Interviewer: The target is a bacterial HTH merR-type domain-containing protein, possibly just one domain of it: MAISGSPKKIAQDIADGYQSLTPPGLKQYSAQDLKTILSVLQLVRREIRQIQIPLEDILLIKAKNVKLSRLNQAEMVLRSYCRKKRILL

The starting binder is a nanobody, numbered sequentially along its chain: EVQLVESGGGLVQPGGSLRLSCAASGFPIRLFGMAWFRQAPGKEREFVAESRLYGDPDYGASVVGRFTMSRDDSKNTVYLQMNSLRAEDTAVYYCAANVDPRNRGRADYWGQGTLVTVSS

Predicted structure:
């Protein structure tokens, strides 16, 4: 497997802004690795979405939403890449 | 309201050990990367360690192998175990949350700091 270390760390790094997915970067991954990345993106997104923040904590809500937005964007890039390459997810 | 409260600082001899704690409130620590920074007099704030929910902690080059960061999610607290302390480790140590990946010297939330002095 080309994924180094914990697969969930990839999704965490994306959510936290330490990396993003790009079509050139995705070329290094096998079809199985891409399925694993999709799975951990969805898992980490679910975990973050479940964190309840009081409505008055505007900065915390923004920070949570930024993380969710990064994960959503990464999934869109990954799915578009797989569609173009005819990789079944 | 986010609050980060450090404790455990003090005076210690070279070669000694000290354990810092940072209690967080207002958010669960699994939402953000939690980090330790330090600032020595006349110097810029320096990254010490970061712990996120998944993966091993990251450490600054000056402390790797001597410092260990850990977390206790049930107490919403992170720790910094400092071993083999040296005079250059003297600094105010800060707990931080939501570290900026583009500039590791910045984070959204900061504690007030705890002073560690390493001196004979």
């Amino acid at each position: 497997m080309a994924i180094s270390g914990s697969p969930k760390k990839i999704a965490q790094d994306i959510a936290d802004g330490y990396q993003s997915l790009t079509p050139p970067g995705l070329k290094q991954y096998s079809a199985q690795d891409l399925k694993t990345i999709l799975s951990v993106l969805q898992l980490v997104r679910r975990e973050i979405r479940q964190i309840q923040i009081p409505l008055e904590d505007i900065l915390l809500i923004k920070a949570k939403n930024v993380k969710l937005s990064r994960l959503n964007q990464a999934e869109m890039v990954l799915r578009s890449y797989c569609r173009k390459k005819r990789i079944l997810l | 309201e986010v609050q980060l409260v450090e404790s455990g600082g003090g005076l210690v001899q070279p070669g000694g050990s000290l354990r810092l704690s940072c209690a967080a409130s207002g958010f669960p620590i699994r939402l953000f990367g939690m980090a330790w920074f330090r600032q020595a007099p006349g110097k810029e704030r320096e990254f010490v360690a970061e712990s996120r929910l998944y993966g091993d902690p990251d450490y600054g080059a000056s402390v790797v192998g001597r410092f260990t960061m850990s977390r206790d999610d049930s107490k919403n607290t992170v720790y910094l175990q400092m071993n083999s302390l040296r005079a250059e480790d003297t600094a105010v140590y800060y707990c931080a949350a939501n570290v900026d990946p583009r500039n590791r010297g910045r984070a959204d939330y900061w504690g007030q700091g705890t002073l560690v002095t390493v001196s004979s």

Where does it sit?

Designer: On a mostly helical surface. CDR1 lies against the target's hydrophobic Ile51 and Leu60, CDR2 faces its polar Gln12, Asp13, Asp16 and Glu47, and CDR3 reaches its Gly17, Tyr18 and Leu60. All structures and outcomes here are computed, with no experimental measurement.

Interviewer: What does F27M+L53A+N98E+Y109W do?

Designer: It is expected to help, and becomes the running best. In CDR3, Glu98 gains a salt bridge to the target's Lys67, although it lies near the like-charged Asp16. The binder's Met27 and Trp109 keep their predecessors' packing on Leu60, while Ala53 loses a backbone hydrogen bond to Gln12. No single change can take the credit.

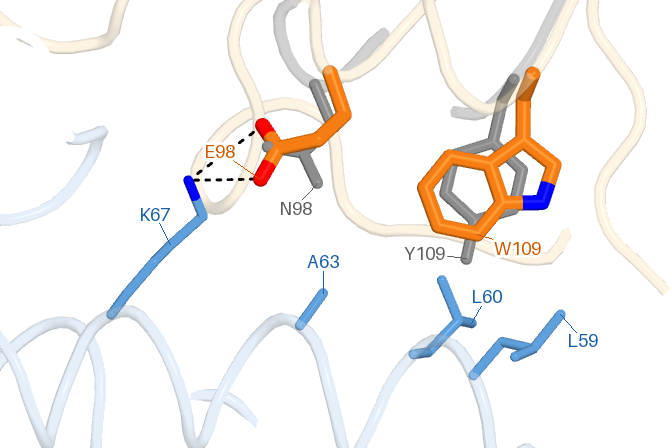
Y109W and N98E beside target Leu59, Leu60, Ala63 and Lys67, with old side chains gray, new ones orange and target residues blue. Here and below, any dashes link polar atoms that lie close in one sampled model; some don't hold up in repeat predictions, and the text doesn't count them.

Interviewer: And R30D, in CDR1?

Designer: Predicted binding is weaker. Arg30 forms a salt bridge with the target's Glu47, whereas aspartate, short and negative like that neighbor, finds no lasting partner. We keep arginine.

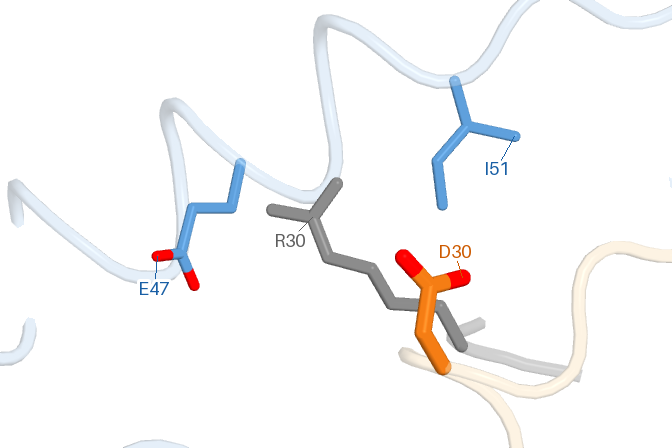
R30D with target Glu47 and Ile51.

Interviewer: What about Y54R, in CDR2?

Designer: That is expected to hurt badly. Tyr54 rests against the target's Lys8, Gln12 and Val44 and hydrogen-bonds to Glu47. With arginine, no reliable placement emerges, perhaps because the ring is gone and a positive charge approaches Lys8.

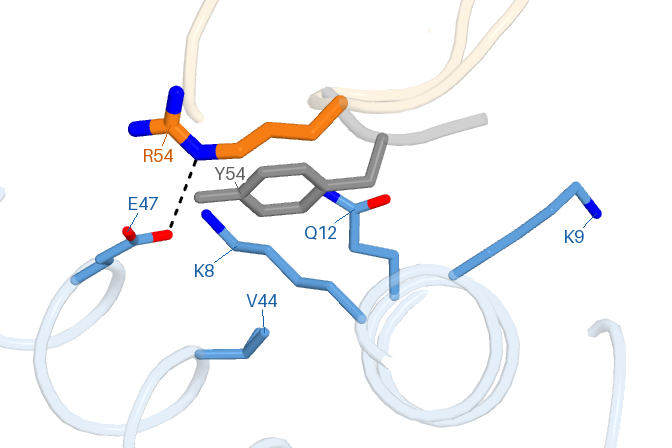
Y54R with target Lys8, Gln12, Val44 and Glu47.

Interviewer: Suppose CDR2 takes E50Y+A53L+Y54K+G55R?

Designer: Predicted binding is far weaker, and the pose is too uncertain to read. The mutant replaces both Tyr54 and Glu50, which hydrogen-bonds to the target's Tyr18, so the blame cannot be divided.

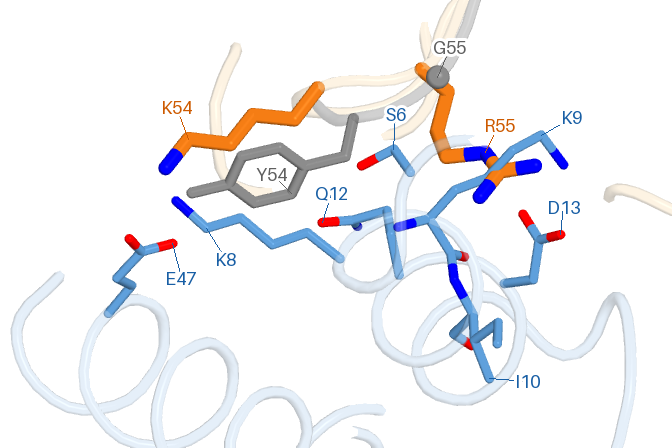
Y54K and G55R, laid onto the earlier pose, with target Lys8, Lys9, Asp13 and Glu47.

Interviewer: How does E50Q+G55S fare?

Designer: Predicted binding is stronger, making this the running best. Gln50 keeps the hydrogen bond to the target's Tyr18 without a negative charge, which may suit the acidic patch nearby. Ser55 only grazes Lys9 and Asp13, while the binder's Arg30 gains a hydrogen bond to Gln12. Either change could be responsible.

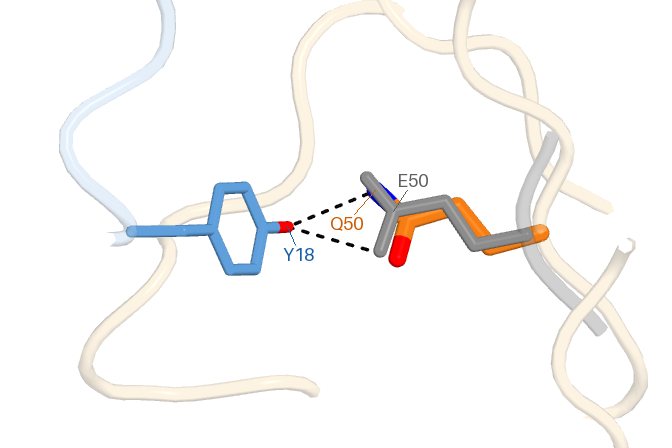
E50Q with target Tyr18.

Interviewer: Then Q50E+Y54F?

Designer: Expect it to hurt considerably. Glu50 still bonds to the target's Tyr18, and Phe54 still packs, but without a hydroxyl it cannot hydrogen-bond to Glu47. That loss plausibly matters, though the restored charge at 50 may contribute too.

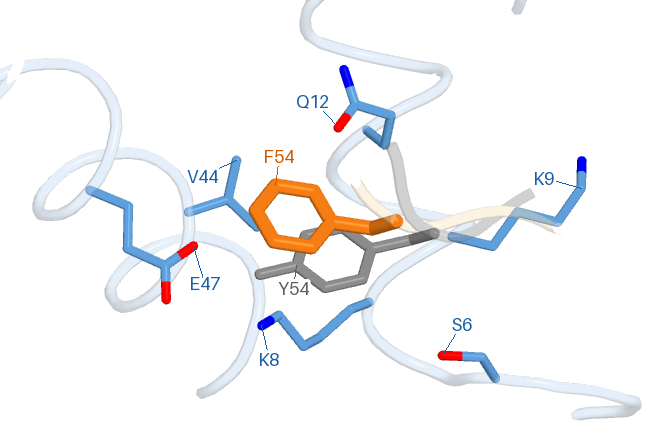
Y54F with target Lys8, Gln12, Val44 and Glu47.

Interviewer: What happens with P101Y, in CDR3?

Designer: Predicted binding becomes much weaker. Pro101 fits against the target's Gly17 and Tyr18; tyrosine only brushes Tyr18, and the binder's Gln50 loses its hydrogen bond there. Proline's compact, rigid ring probably shapes the loop for this spot.

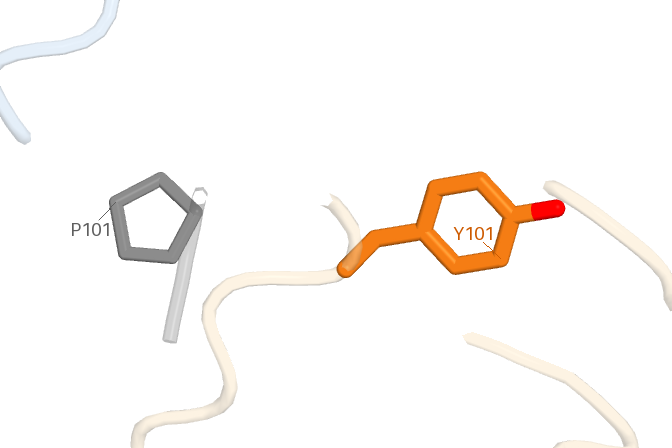
P101Y, with the old binder laid onto the new pose.

Interviewer: And A53Q+P101L?

Designer: This pair is expected to hurt. Gln53 packs on the target's Gln12 as alanine does, but Leu101 loses Gly17 and scarcely reaches Tyr18, which the binder's Arg102 now contacts. Losing proline is a plausible cause, though not isolated here.

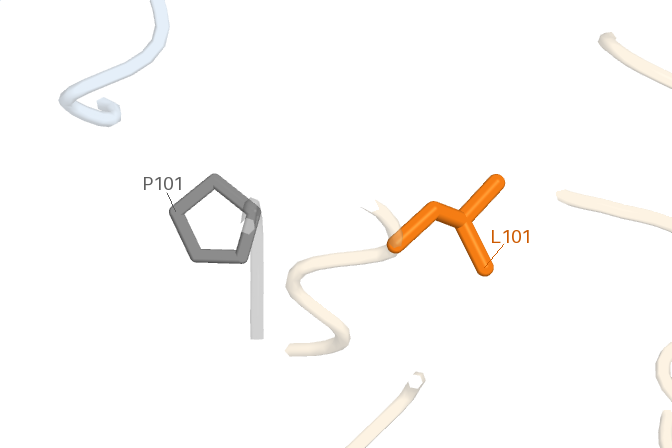
P101L, with the old binder laid onto the new pose.

Interviewer: What does S55H do in CDR2?

Designer: Predicted binding is essentially unchanged, so serine stays. Histidine packs on the target's Lys9 and Gln12 and hydrogen-bonds to Asp13, but the binder's Arg30 loses its bond to Gln12. The gains and loss may cancel.

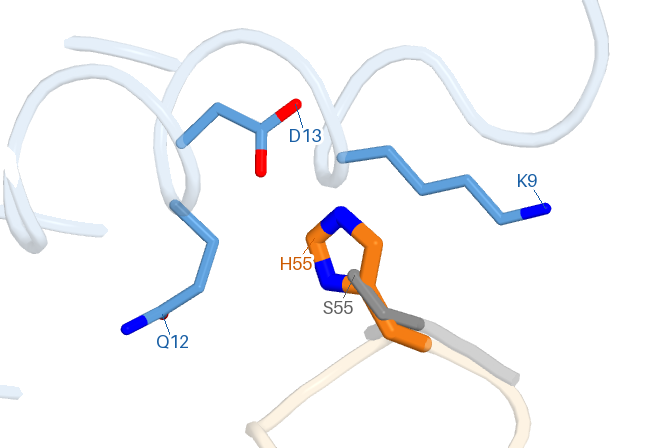
S55H with target Lys9, Gln12 and Asp13.

Interviewer: How about L31F+F32M, in CDR1?

Designer: It is expected to hurt a great deal. Leu31 packs on the target's Ile51, Lys64 and Lys67, and Phe32 on Leu60, Ala63 and Lys67. Afterwards Phe31 retains only Ile51, Met32 has no stable contact, and the binder shifts. Shape seems to matter here beyond being hydrophobic.

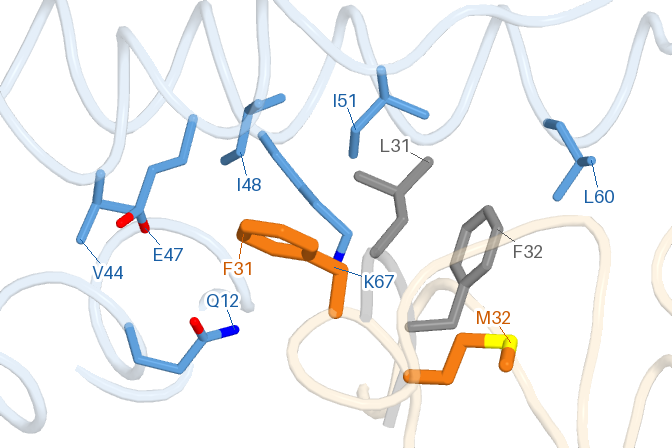
L31F and F32M with target Ile48, Ile51, Leu60 and Lys67.

Interviewer: And Y54T?

Designer: Far weaker binding is predicted. Threonine has a hydroxyl but is apparently too short to reach the target's Glu47, and it packs only on Lys8. The binder's Arg30 also loses its salt bridge.

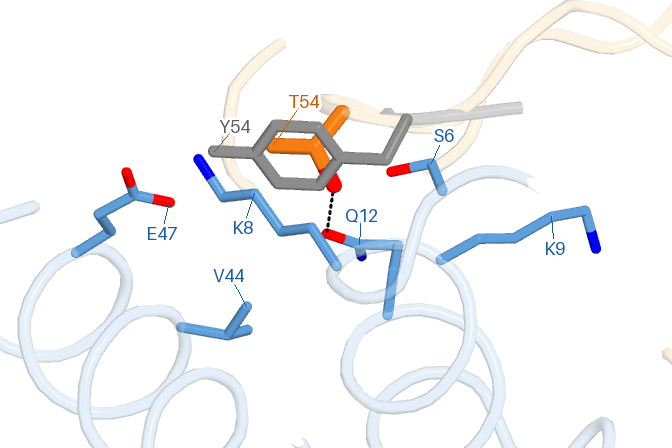
Y54T with target Lys8, Lys9, Gln12 and Glu47.

Interviewer: What comes of F32R+Y54F?

Designer: Predicted binding is again much weaker. Arg32 hardly meets the target's Leu59 and Leu60, a poor setting for a charge. The binder moves, Phe54 ends up against Ile48, Ile51 and Lys67, and the binder's Val2 and Met27 leave Leu60. Either change could drive that shift.

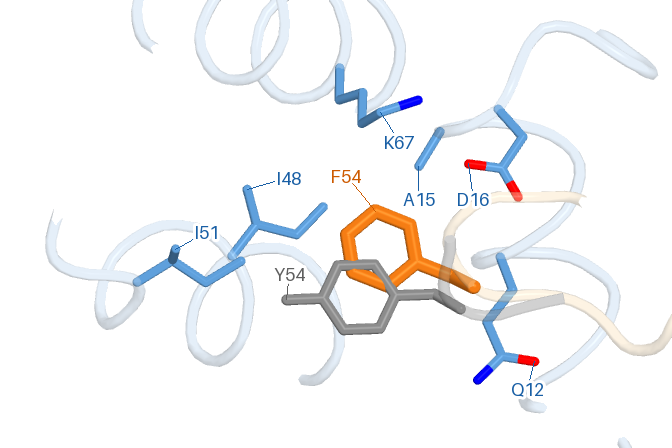
Y54F, with the old binder laid onto the new pose, near target Gln12, Asp16, Ile48 and Ile51.

Interviewer: What about R52H, in CDR2?

Designer: It is expected to hurt severely. Arg52 forms salt bridges with the target's Asp13 and Asp16 and packs on Tyr18, despite Lys9 nearby. Histidine yields no dependable pose; being shorter and mostly neutral, it probably cannot serve both aspartates.

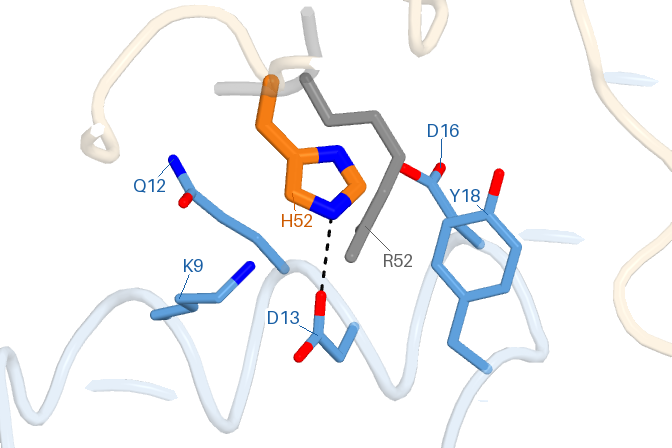
R52H with target Lys9, Asp13, Asp16 and Tyr18.

Interviewer: And R30Y+Y54F+S55R+W109F?

Designer: Together they leave predicted binding far weaker. Arg55 gains a salt bridge to the target's Asp13, though close to Lys9, and Phe109 preserves the packing on Leu59 and Leu60. But Tyr30 and Phe54 both give up polar bonds to Glu47, which may outweigh the gain.

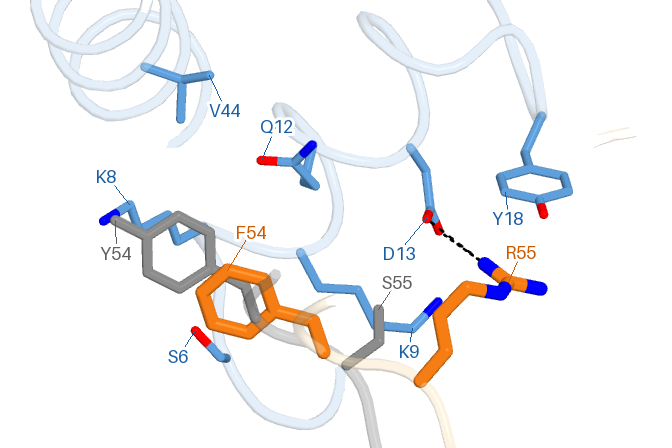
Y54F and S55R with target Lys8, Lys9, Asp13 and Tyr18.

Interviewer: What does A53K do in CDR2?

Designer: It is expected to help, and becomes the running best. Lysine keeps alanine's packing on the target's Gln12 and adds a salt bridge to Glu47. The binder's Arg30 loses its bonds to both, so position 53 may simply be the better place to supply that charge.

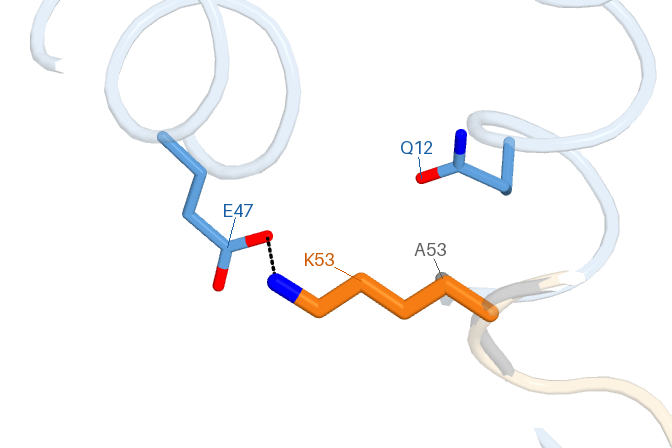
A53K with target Gln12 and Glu47.

Interviewer: How does F32I+R52N+Y54N+P101F fare?

Designer: Much weaker binding is predicted, with no trustworthy pose. The mutant replaces the binder's Phe32 on the hydrophobic patch, Arg52 at the aspartates, Tyr54 at Glu47 and Pro101 at Tyr18. Their separate costs cannot be read.

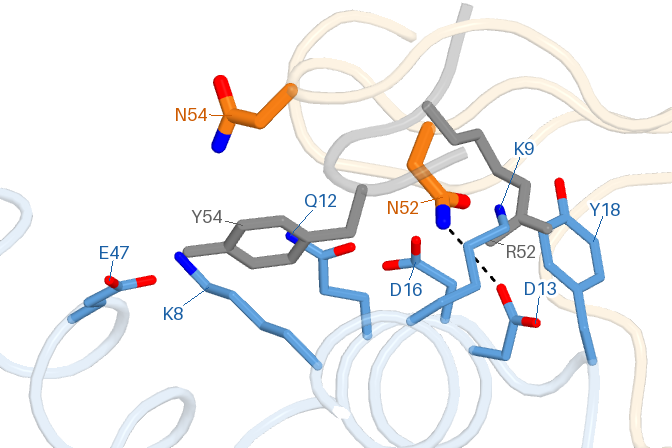
R52N and Y54N with target Asp13, Asp16, Tyr18 and Glu47.

Interviewer: And Y54G?

Designer: That is expected to hurt greatly. Glycine only skims the target's Lys9, losing tyrosine's packing and hydrogen bond. The binder's Lys53 also loses its salt bridge to Glu47, suggesting that the ring helps position its neighbor.

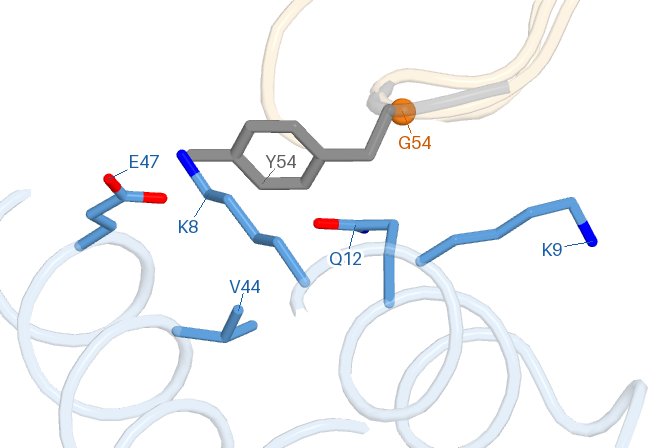
Y54G with target Lys8, Lys9, Gln12 and Glu47.

Interviewer: Which design is best overall?

Designer: The one carrying F27M+E50Q+L53K+G55S+N98E+Y109W relative to the start. Its predicted binding is far stronger, and its interface is modelled with confidence.

Its sequence is: EVQLVESGGGLVQPGGSLRLSCAASGMPIRLFGMAWFRQAPGKEREFVAQSRKYSDPDYGASVVGRFTMSRDDSKNTVYLQMNSLRAEDTAVYYCAAEVDPRNRGRADWWGQGTLVTVSS

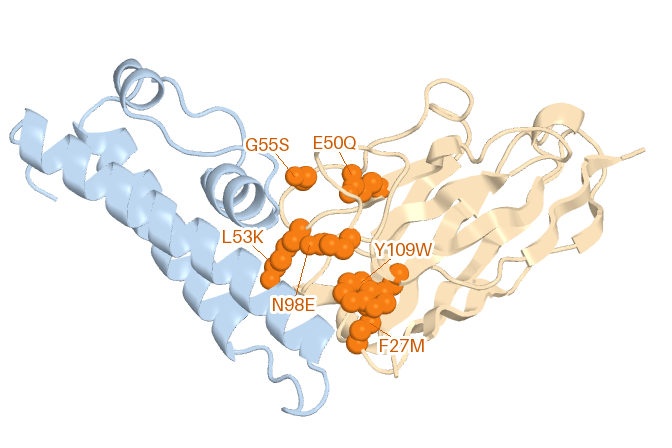
The final complex, target pale blue and binder pale orange, with side chains that differ from the start as orange spheres.

Interviewer: So what does this target want from a binder?

Designer: In CDR2, the predictions favor Arg52 spanning the target's Asp13 and Asp16, Lys53 pairing with Glu47, and Tyr54 offering both a ring for packing and a hydroxyl that reaches Glu47. Position 55 accepts serine or histidine.

They also favor compact Pro101 against the target's Gly17 and Tyr18, and hydrophobic Leu31 and Phe32 across its Ile51, Leu60 and Ala63. The binder's Met27 and Trp109 on Leu60, Gln50 bonding to Tyr18, and Glu98 pairing with Lys67 fit as well, though each arrives alongside other changes.

They argue against aspartate at 30, histidine at 52, bulk at 101, reshaping the pair at 31 and 32, and replacing Tyr54, since every mutant without it has far weaker predicted binding.